Point mutations in a nanobody against a thioesterase-like protein

The target is a thioesterase-like protein from Pseudomonadota: MTFEAPISRWRERVLPEWLDYNGHMNVAYFVLIFDHGTDAFYPLIGLGKPYRQRTGKSTFAVETHITYQRELSVNEEVLVTTQLLGFDEKRIHYFHRMWHVEKNAQMATLEQLALHVDLTTRKVEVMPEETQHLLGQVWETHKDLPRPKEMGSVMSVHARRK

The starting binder is a nanobody of 121 residues: QVQLVESGGGMVQPGGSLRLSCAASGFTFSIIPSHWVRRAPGKGPEWVSTIILVADAKSYADSVEGRFTISRDNAKNTLYLQMNSLKPEDTALYYCAKFVQDTYGDDEDYWGQGTQVTVSS

Computed backbone of the complex, before any changes:
């Protein structure tokens, strides 16, 4: 099966336990929701929890860049989308957006580079041939999506023009 | 219980137009990513178009971009696919679909039974 562009498969409500003293979602839980989005993405390409249990192999996030654009409050519902930015035999580069479902607004973004690793040996390994094939199918539907404006950002005290 | 019912298919000559409809019950299109998928004879499913959220987040496969338009009517809880400039390659069984997952275990894919589109002279 070919894949939708962007991948649009994770939806979640903000829990009361996730709020800070100001009644807004703590930044740690933005990361958690994005991680749930990754967990919805990885099985589509033959990775994720069953893969780790079967093989002892997984991915490590080696670099993450997050922007926090708007605040979330209890019971607000978000959708996480995933755009594949690129891959090679060992690495996956992808971009999540967190959307407020009712306001139809982007709330946060995550850019991530992940590396395929054998958890026992702690060595980088080539991903399964089937995973690379599935990534190729995702790439064919995602390659012409607009590049995220937040992609590749360097933090600065100066305004960005993107 | 989620149900999706497609309609509007038929036979049309190359260059013609059709409008497909998908009536939904058991969920609301306005807040759930919704898709059109097609299956040509002897082939696997091919993603055609997606609409996410209420406004402006629409995407299309390269093979249909510029010819097909996805839309929703939230008052009628109905998804549409306007197909213009039809080609023989567009001949397929067309489905509407929902793939979204959440933390409470609603991770099932839902498909309609499909509506046949046939483009031939």

The site spans the target's N-terminal segment, the strand that follows it from Trp10 to Arg13, and a neighboring patch around Leu79, Trp99 and Val101. Residues are numbered sequentially along each chain, without an antibody scheme. All structures and effects on binding are computed, not measured. Each mutant is compared with the parent sequence, meaning the best design up to that point.

1. Thr103Ser removes a methyl group from a CDR3 residue that rests on target Trp10 and Glu12. Judged against the parent sequence, it is predicted to diminish binding. The mutant has no reliable placement on the target, so the contacts offer no explanation.

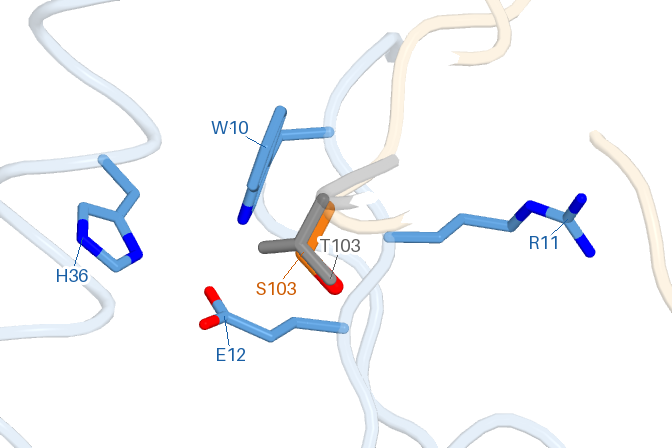
Thr103Ser, with the old side chain gray, the new one orange, and target Trp10, Arg11, Glu12 and His36 blue. The close-ups each come from a single predicted structure, whose polar contacts are dashed; the text goes by what most predictions agree on, which may be fewer bonds.

2. Leu53Ile alters a CDR2 residue lying against target Trp99 and Val101. Computed binding is far weaker, and the docking becomes uncertain. Branching closer to the backbone may fit this patch poorly, at least in the starting design.

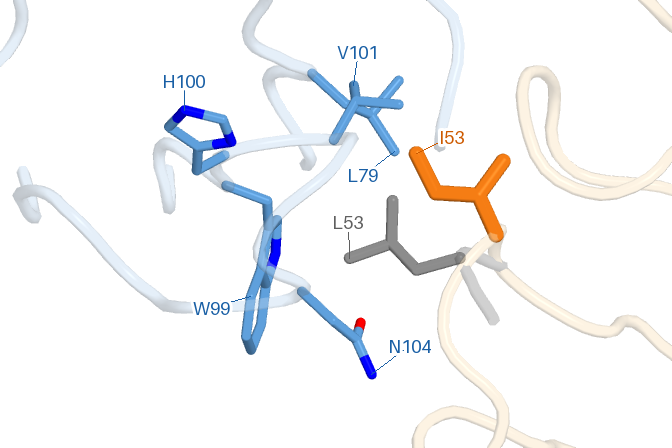
Leu53Ile laid onto the parent's pose, with target Leu79, Trp99, Val101 and Asn104.

3. Ile31Asp puts a charge in CDR1, where isoleucine touches target Val101 and makes a backbone hydrogen bond to Arg11. The modeled complex suggests tighter binding, and the mutation is kept. Aspartate retains the hydrogen bond and gives up Val101. A carboxylate plausibly suits the positive surroundings of Arg11, although no salt bridge appears.

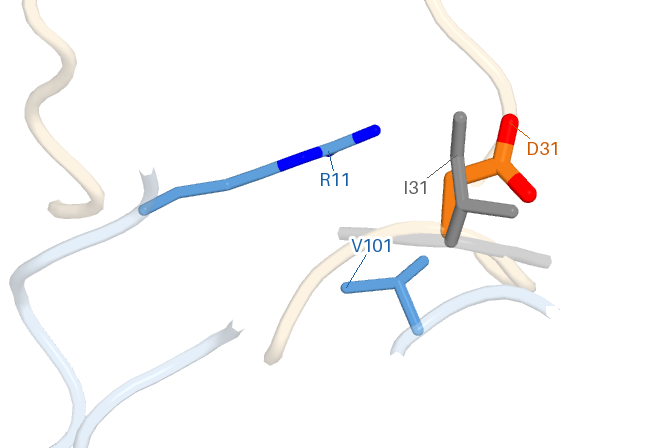
Ile31Asp with target Arg11 and Val101.

4. Ala57Ile enlarges a CDR2 residue that has no consistent contact with the target. Predicted affinity rises, and Ile57 joins the parent sequence. The longer side chain reaches target Pro6, and covering that nonpolar ring probably accounts for the gain.

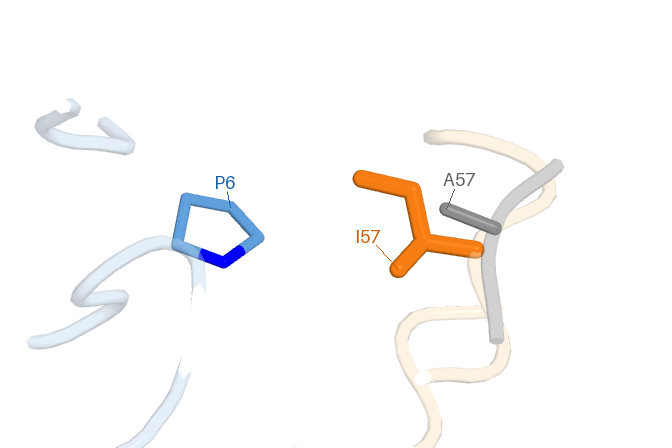
Ala57Ile with target Pro6.

5. Ser59Lys replaces a CDR2 serine that hydrogen-bonds to the backbone of target Ala5. The change hurts predicted binding badly and leaves no dependable pose. A long, charged lysine is unlikely to reproduce a bond made at close range by a small hydroxyl.

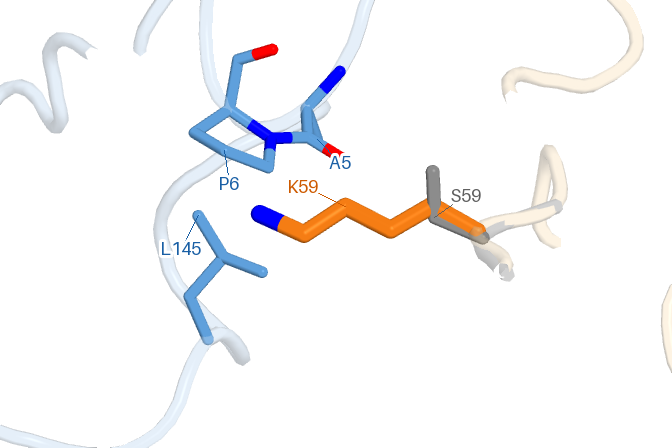
Ser59Lys laid onto the parent's pose, with target Ala5, Pro6 and Leu145.

6. His35Asn shortens a CDR1 side chain that sits against target Glu4. Relative to the parent sequence, it confers essentially no change in predicted binding, and histidine stays. Asparagine only grazes Glu4, and binder Pro45 loses contact with target Met1, so neither contact seems to contribute much.

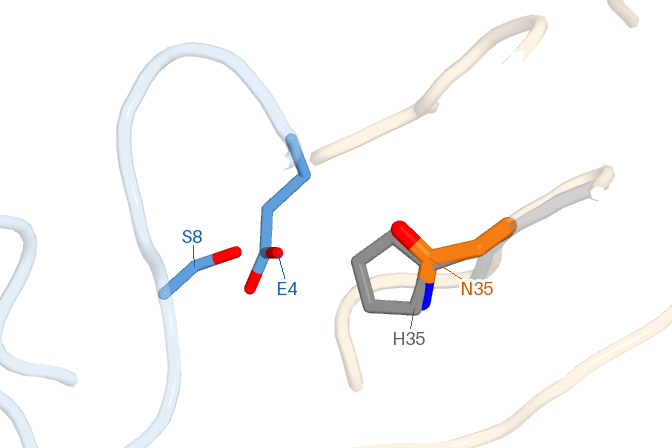
His35Asn with target Glu4 and Ser8.

7. Ser59Ala removes just the hydroxyl that bonds to the backbone of target Ala5. The computed result is much weaker binding, with no trustworthy pose. Since alanine adds neither bulk nor charge, the missing hydrogen bond is the simplest explanation for both this mutant and the lysine one.

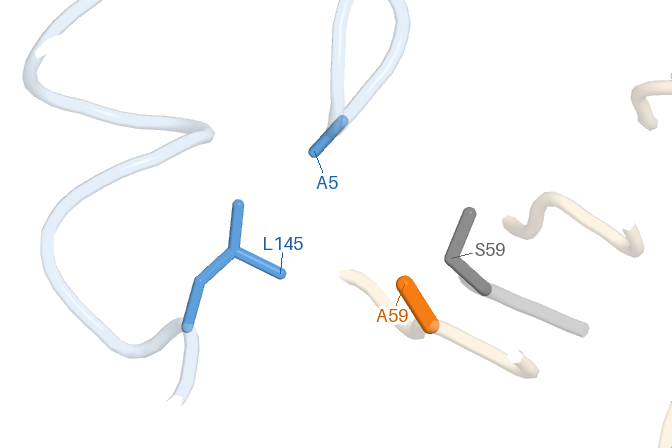
Ser59Ala with target Ala5 and Leu145.

8. Ala55Thr puts a branched, polar side chain where CDR2 meets target Trp99. The model suggests that binding loosens greatly. Threonine lies against target Asn104 instead, and the nanobody shifts: its Ile32, Val54 and Ile57 come away from target Arg11, Val101 and Pro6, respectively. There is probably too little room for threonine in the original pose.

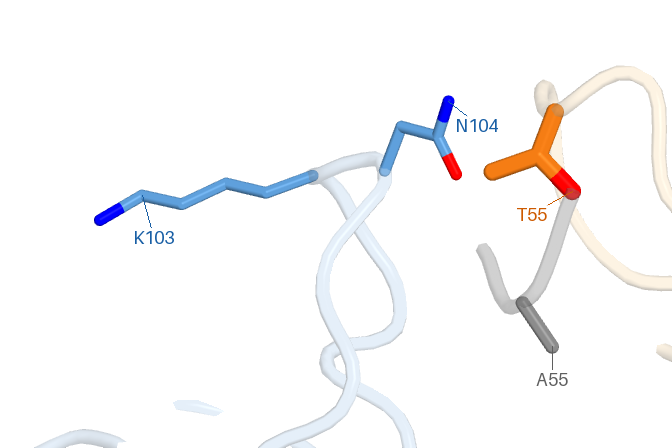
Ala55Thr with target Lys103 and Asn104, the parent binder laid onto the new pose.

9. Thr103Ser is now made in a parent carrying Asp31 and Ile57, where the threonine only brushes target Trp10, Arg11 and Glu12. Predicted affinity rises, and the mutation is carried forward. Serine settles against Trp10 and Glu12 and forms a main-chain hydrogen bond with the Arg11 backbone. Losing the methyl may let CDR3 approach the strand more closely, but given the first mutant, that benefit appears to depend on the rest of the binder.

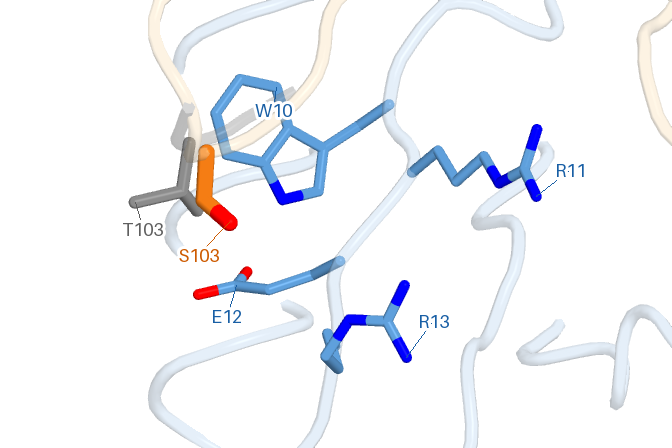
Thr103Ser with target Trp10, Arg11, Glu12 and Arg13.

10. Ala55Leu places a larger hydrophobic group at the CDR2 contact with target Trp99. The change severely hurts modeled binding. Leucine touches both Trp99 and Asn104, but binder Ile52 trades target Pro6 for Leu79, and binder Ile57 also leaves Pro6. As with threonine, extra bulk seems to cost CDR2 its hold on the proline.

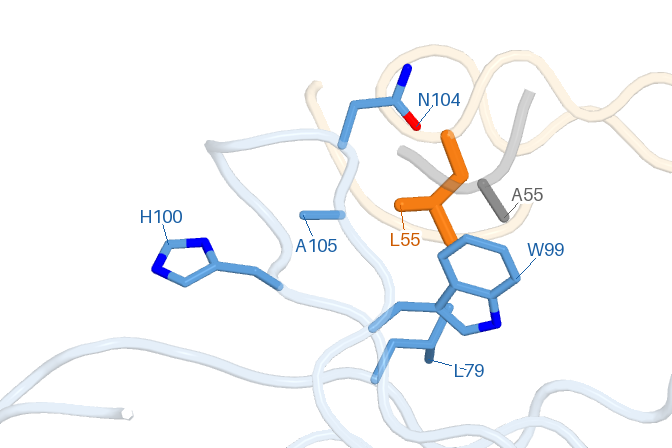
Ala55Leu with target Leu79, Trp99 and Asn104.

11. Pro33Gln exchanges a rigid CDR1 residue, tucked against target Ser8 and Leu79, for a flexible polar one. Judged against the parent sequence, predicted binding is greatly diminished. Glutamine keeps the Leu79 contact and hydrogen-bonds to Arg11 and the Ser8 backbone, and its CDR1 neighbors gain contacts too. However, binder Val100 loses target Arg9 and Trp10, and binder Ser103 loses its main-chain bond. The disturbance to CDR3 likely outweighs what CDR1 gains.

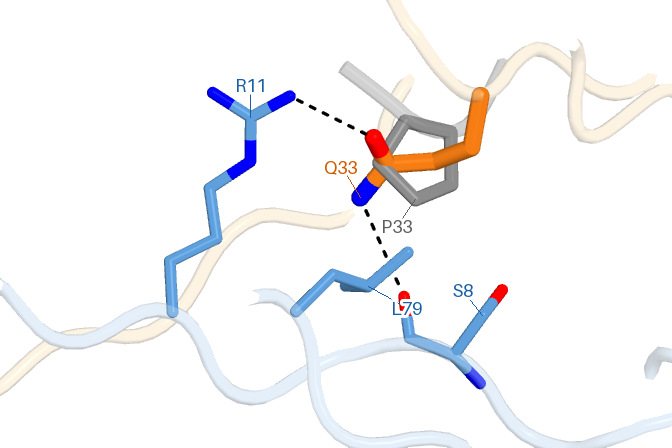
Pro33Gln with target Ser8, Arg11 and Leu79.

12. Val100Glu brings an acid into CDR3, where valine lies across target Arg9, Trp10 and Arg11. Computed binding is far weaker. Glutamate still touches both arginines and forms a salt bridge with Arg11, but it loses Trp10, while binder Tyr104 stops packing against target Arg13. Compact nonpolar contact appears to be worth more here than a charge pair.

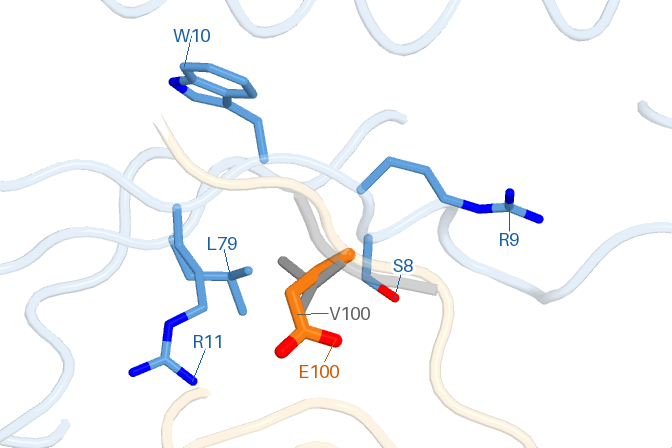
Val100Glu with target Arg9, Trp10 and Arg11.

13. Leu53Ile returns in a parent whose Leu53 only skims target Asn104. The modeled complex suggests little change in binding, and leucine is retained. Isoleucine makes no persistent contact, and binder Ser103 loses its backbone bond to target Arg11, so that bond alone may not be decisive. Position 53 probably tolerates the swap now because it no longer rests on target Trp99 and Val101.

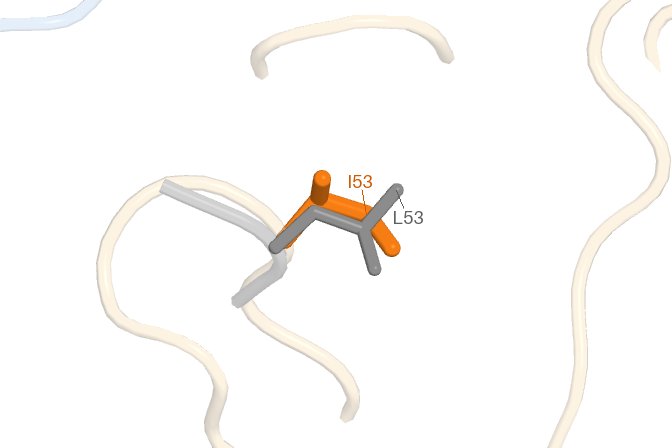
Leu53Ile, with no target residue near enough to be drawn.

14. Tyr104Glu replaces a CDR3 tyrosine that lies against target Arg13 and hydrogen-bonds to it. Predicted affinity stays about level, so the parent sequence stands. Glutamate forms a salt bridge with Arg13, apparently a fair exchange for the tyrosine's interactions. Binder Asp31 also recovers its backbone bond to target Arg11, which has lapsed in the parent.

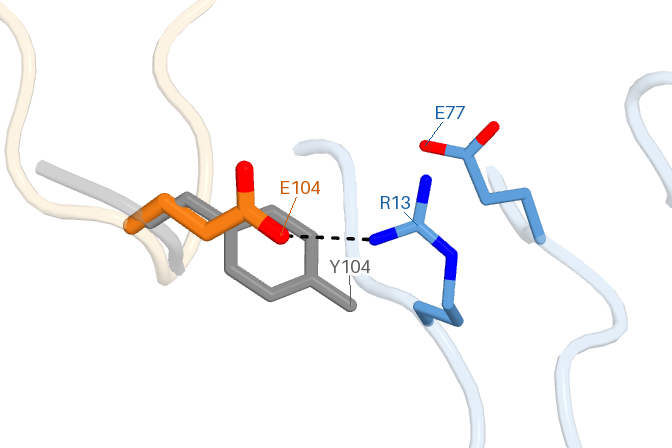
Tyr104Glu with target Arg13 and Glu77.

15. Leu53Tyr puts an aromatic ring at the glancing CDR2 contact with target Asn104. The change is roughly neutral for predicted binding and is not kept. Tyrosine touches Asn104 just as lightly, consistent with a position now at the edge of the interface.

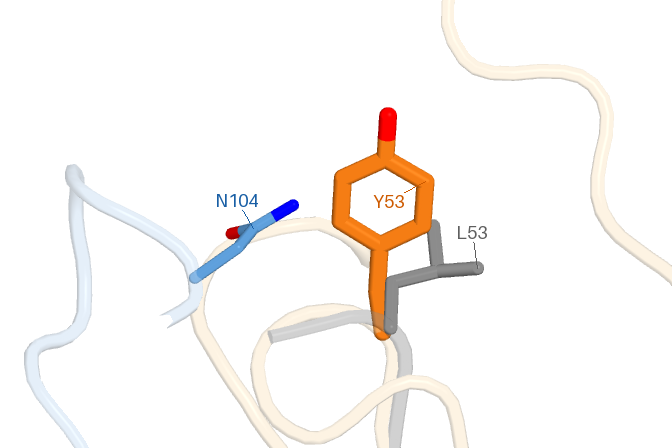
Leu53Tyr with target Asn104.

16. Ala55Gly deletes the CDR2 methyl group that meets target Trp99. Compared with the parent sequence, it is expected to diminish binding. Glycine makes a backbone hydrogen bond to target Asn104, and binder Val54 picks up Trp99 and Asn104. In CDR3, though, Val100 loses target Arg9 and Trp10, and Asp102 loses target Arg11. Alanine may be just large enough to seat CDR2 without displacing it.

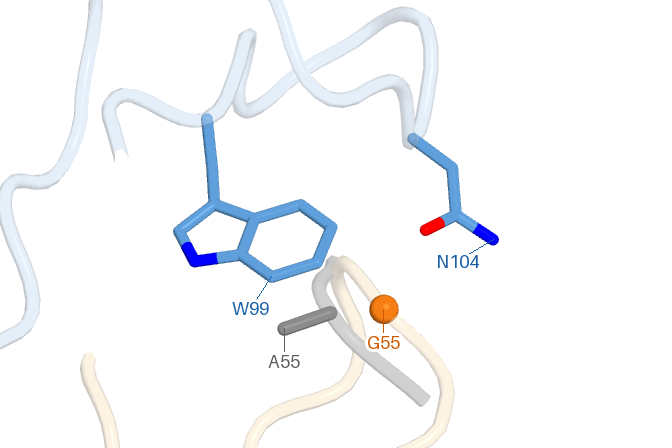
Ala55Gly with target Trp99 and Asn104.

The best design of the series is mutant 9, which carries Ile31Asp, Ala57Ile and Thr103Ser. Its interface is modeled with confidence, and it is predicted to bind far better than the starting nanobody.

Its sequence is: QVQLVESGGGMVQPGGSLRLSCAASGFTFSDIPSHWVRRAPGKGPEWVSTIILVADIKSYADSVEGRFTISRDNAKNTLYLQMNSLKPEDTALYYCAKFVQDSYGDDEDYWGQGTQVTVSS

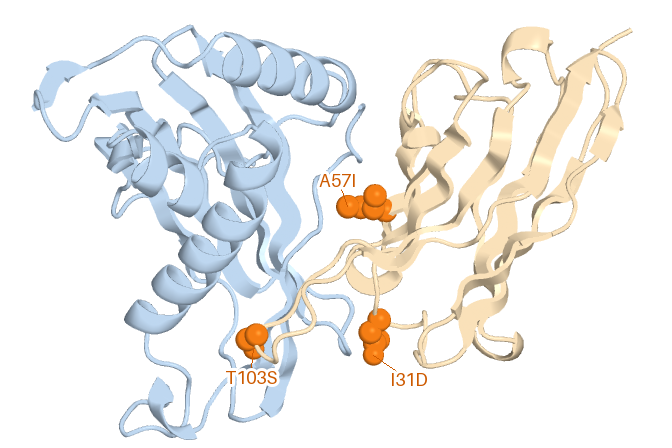
The final complex, with the target pale blue, the binder pale orange, and the side chains changed by Ile31Asp, Ala57Ile and Thr103Ser as orange spheres.

The predictions favor a binder whose CDR3 runs closely along target Arg9 to Arg13. Binder Gln101 pairs backbone to backbone with that stretch, and position 100 does better with a compact hydrophobic residue than with an acid. Serine is preferred at 103, though only in the background containing Asp31 and Ile57, while either tyrosine or glutamate at 104 can engage target Arg13. In CDR1, the models favor aspartate at 31, near target Arg11, and proline at 33, against target Ser8 and Leu79.

Toward the target's N terminus, where framework Trp47 also lies, the predictions call for a serine hydroxyl at binder position 59 to bond to the target Ala5 backbone, and a hydrophobic side chain at 57 long enough to reach target Pro6. Alanine is the best fit tried at 55, beside target Trp99. Binder position 35 accepts asparagine, and 53 is permissive once it sits at the rim. The changes to avoid are removing the hydroxyl at 59, making 55 larger or smaller, and adding polar contacts at 33 or 100 at the expense of CDR3's fit against the target strand.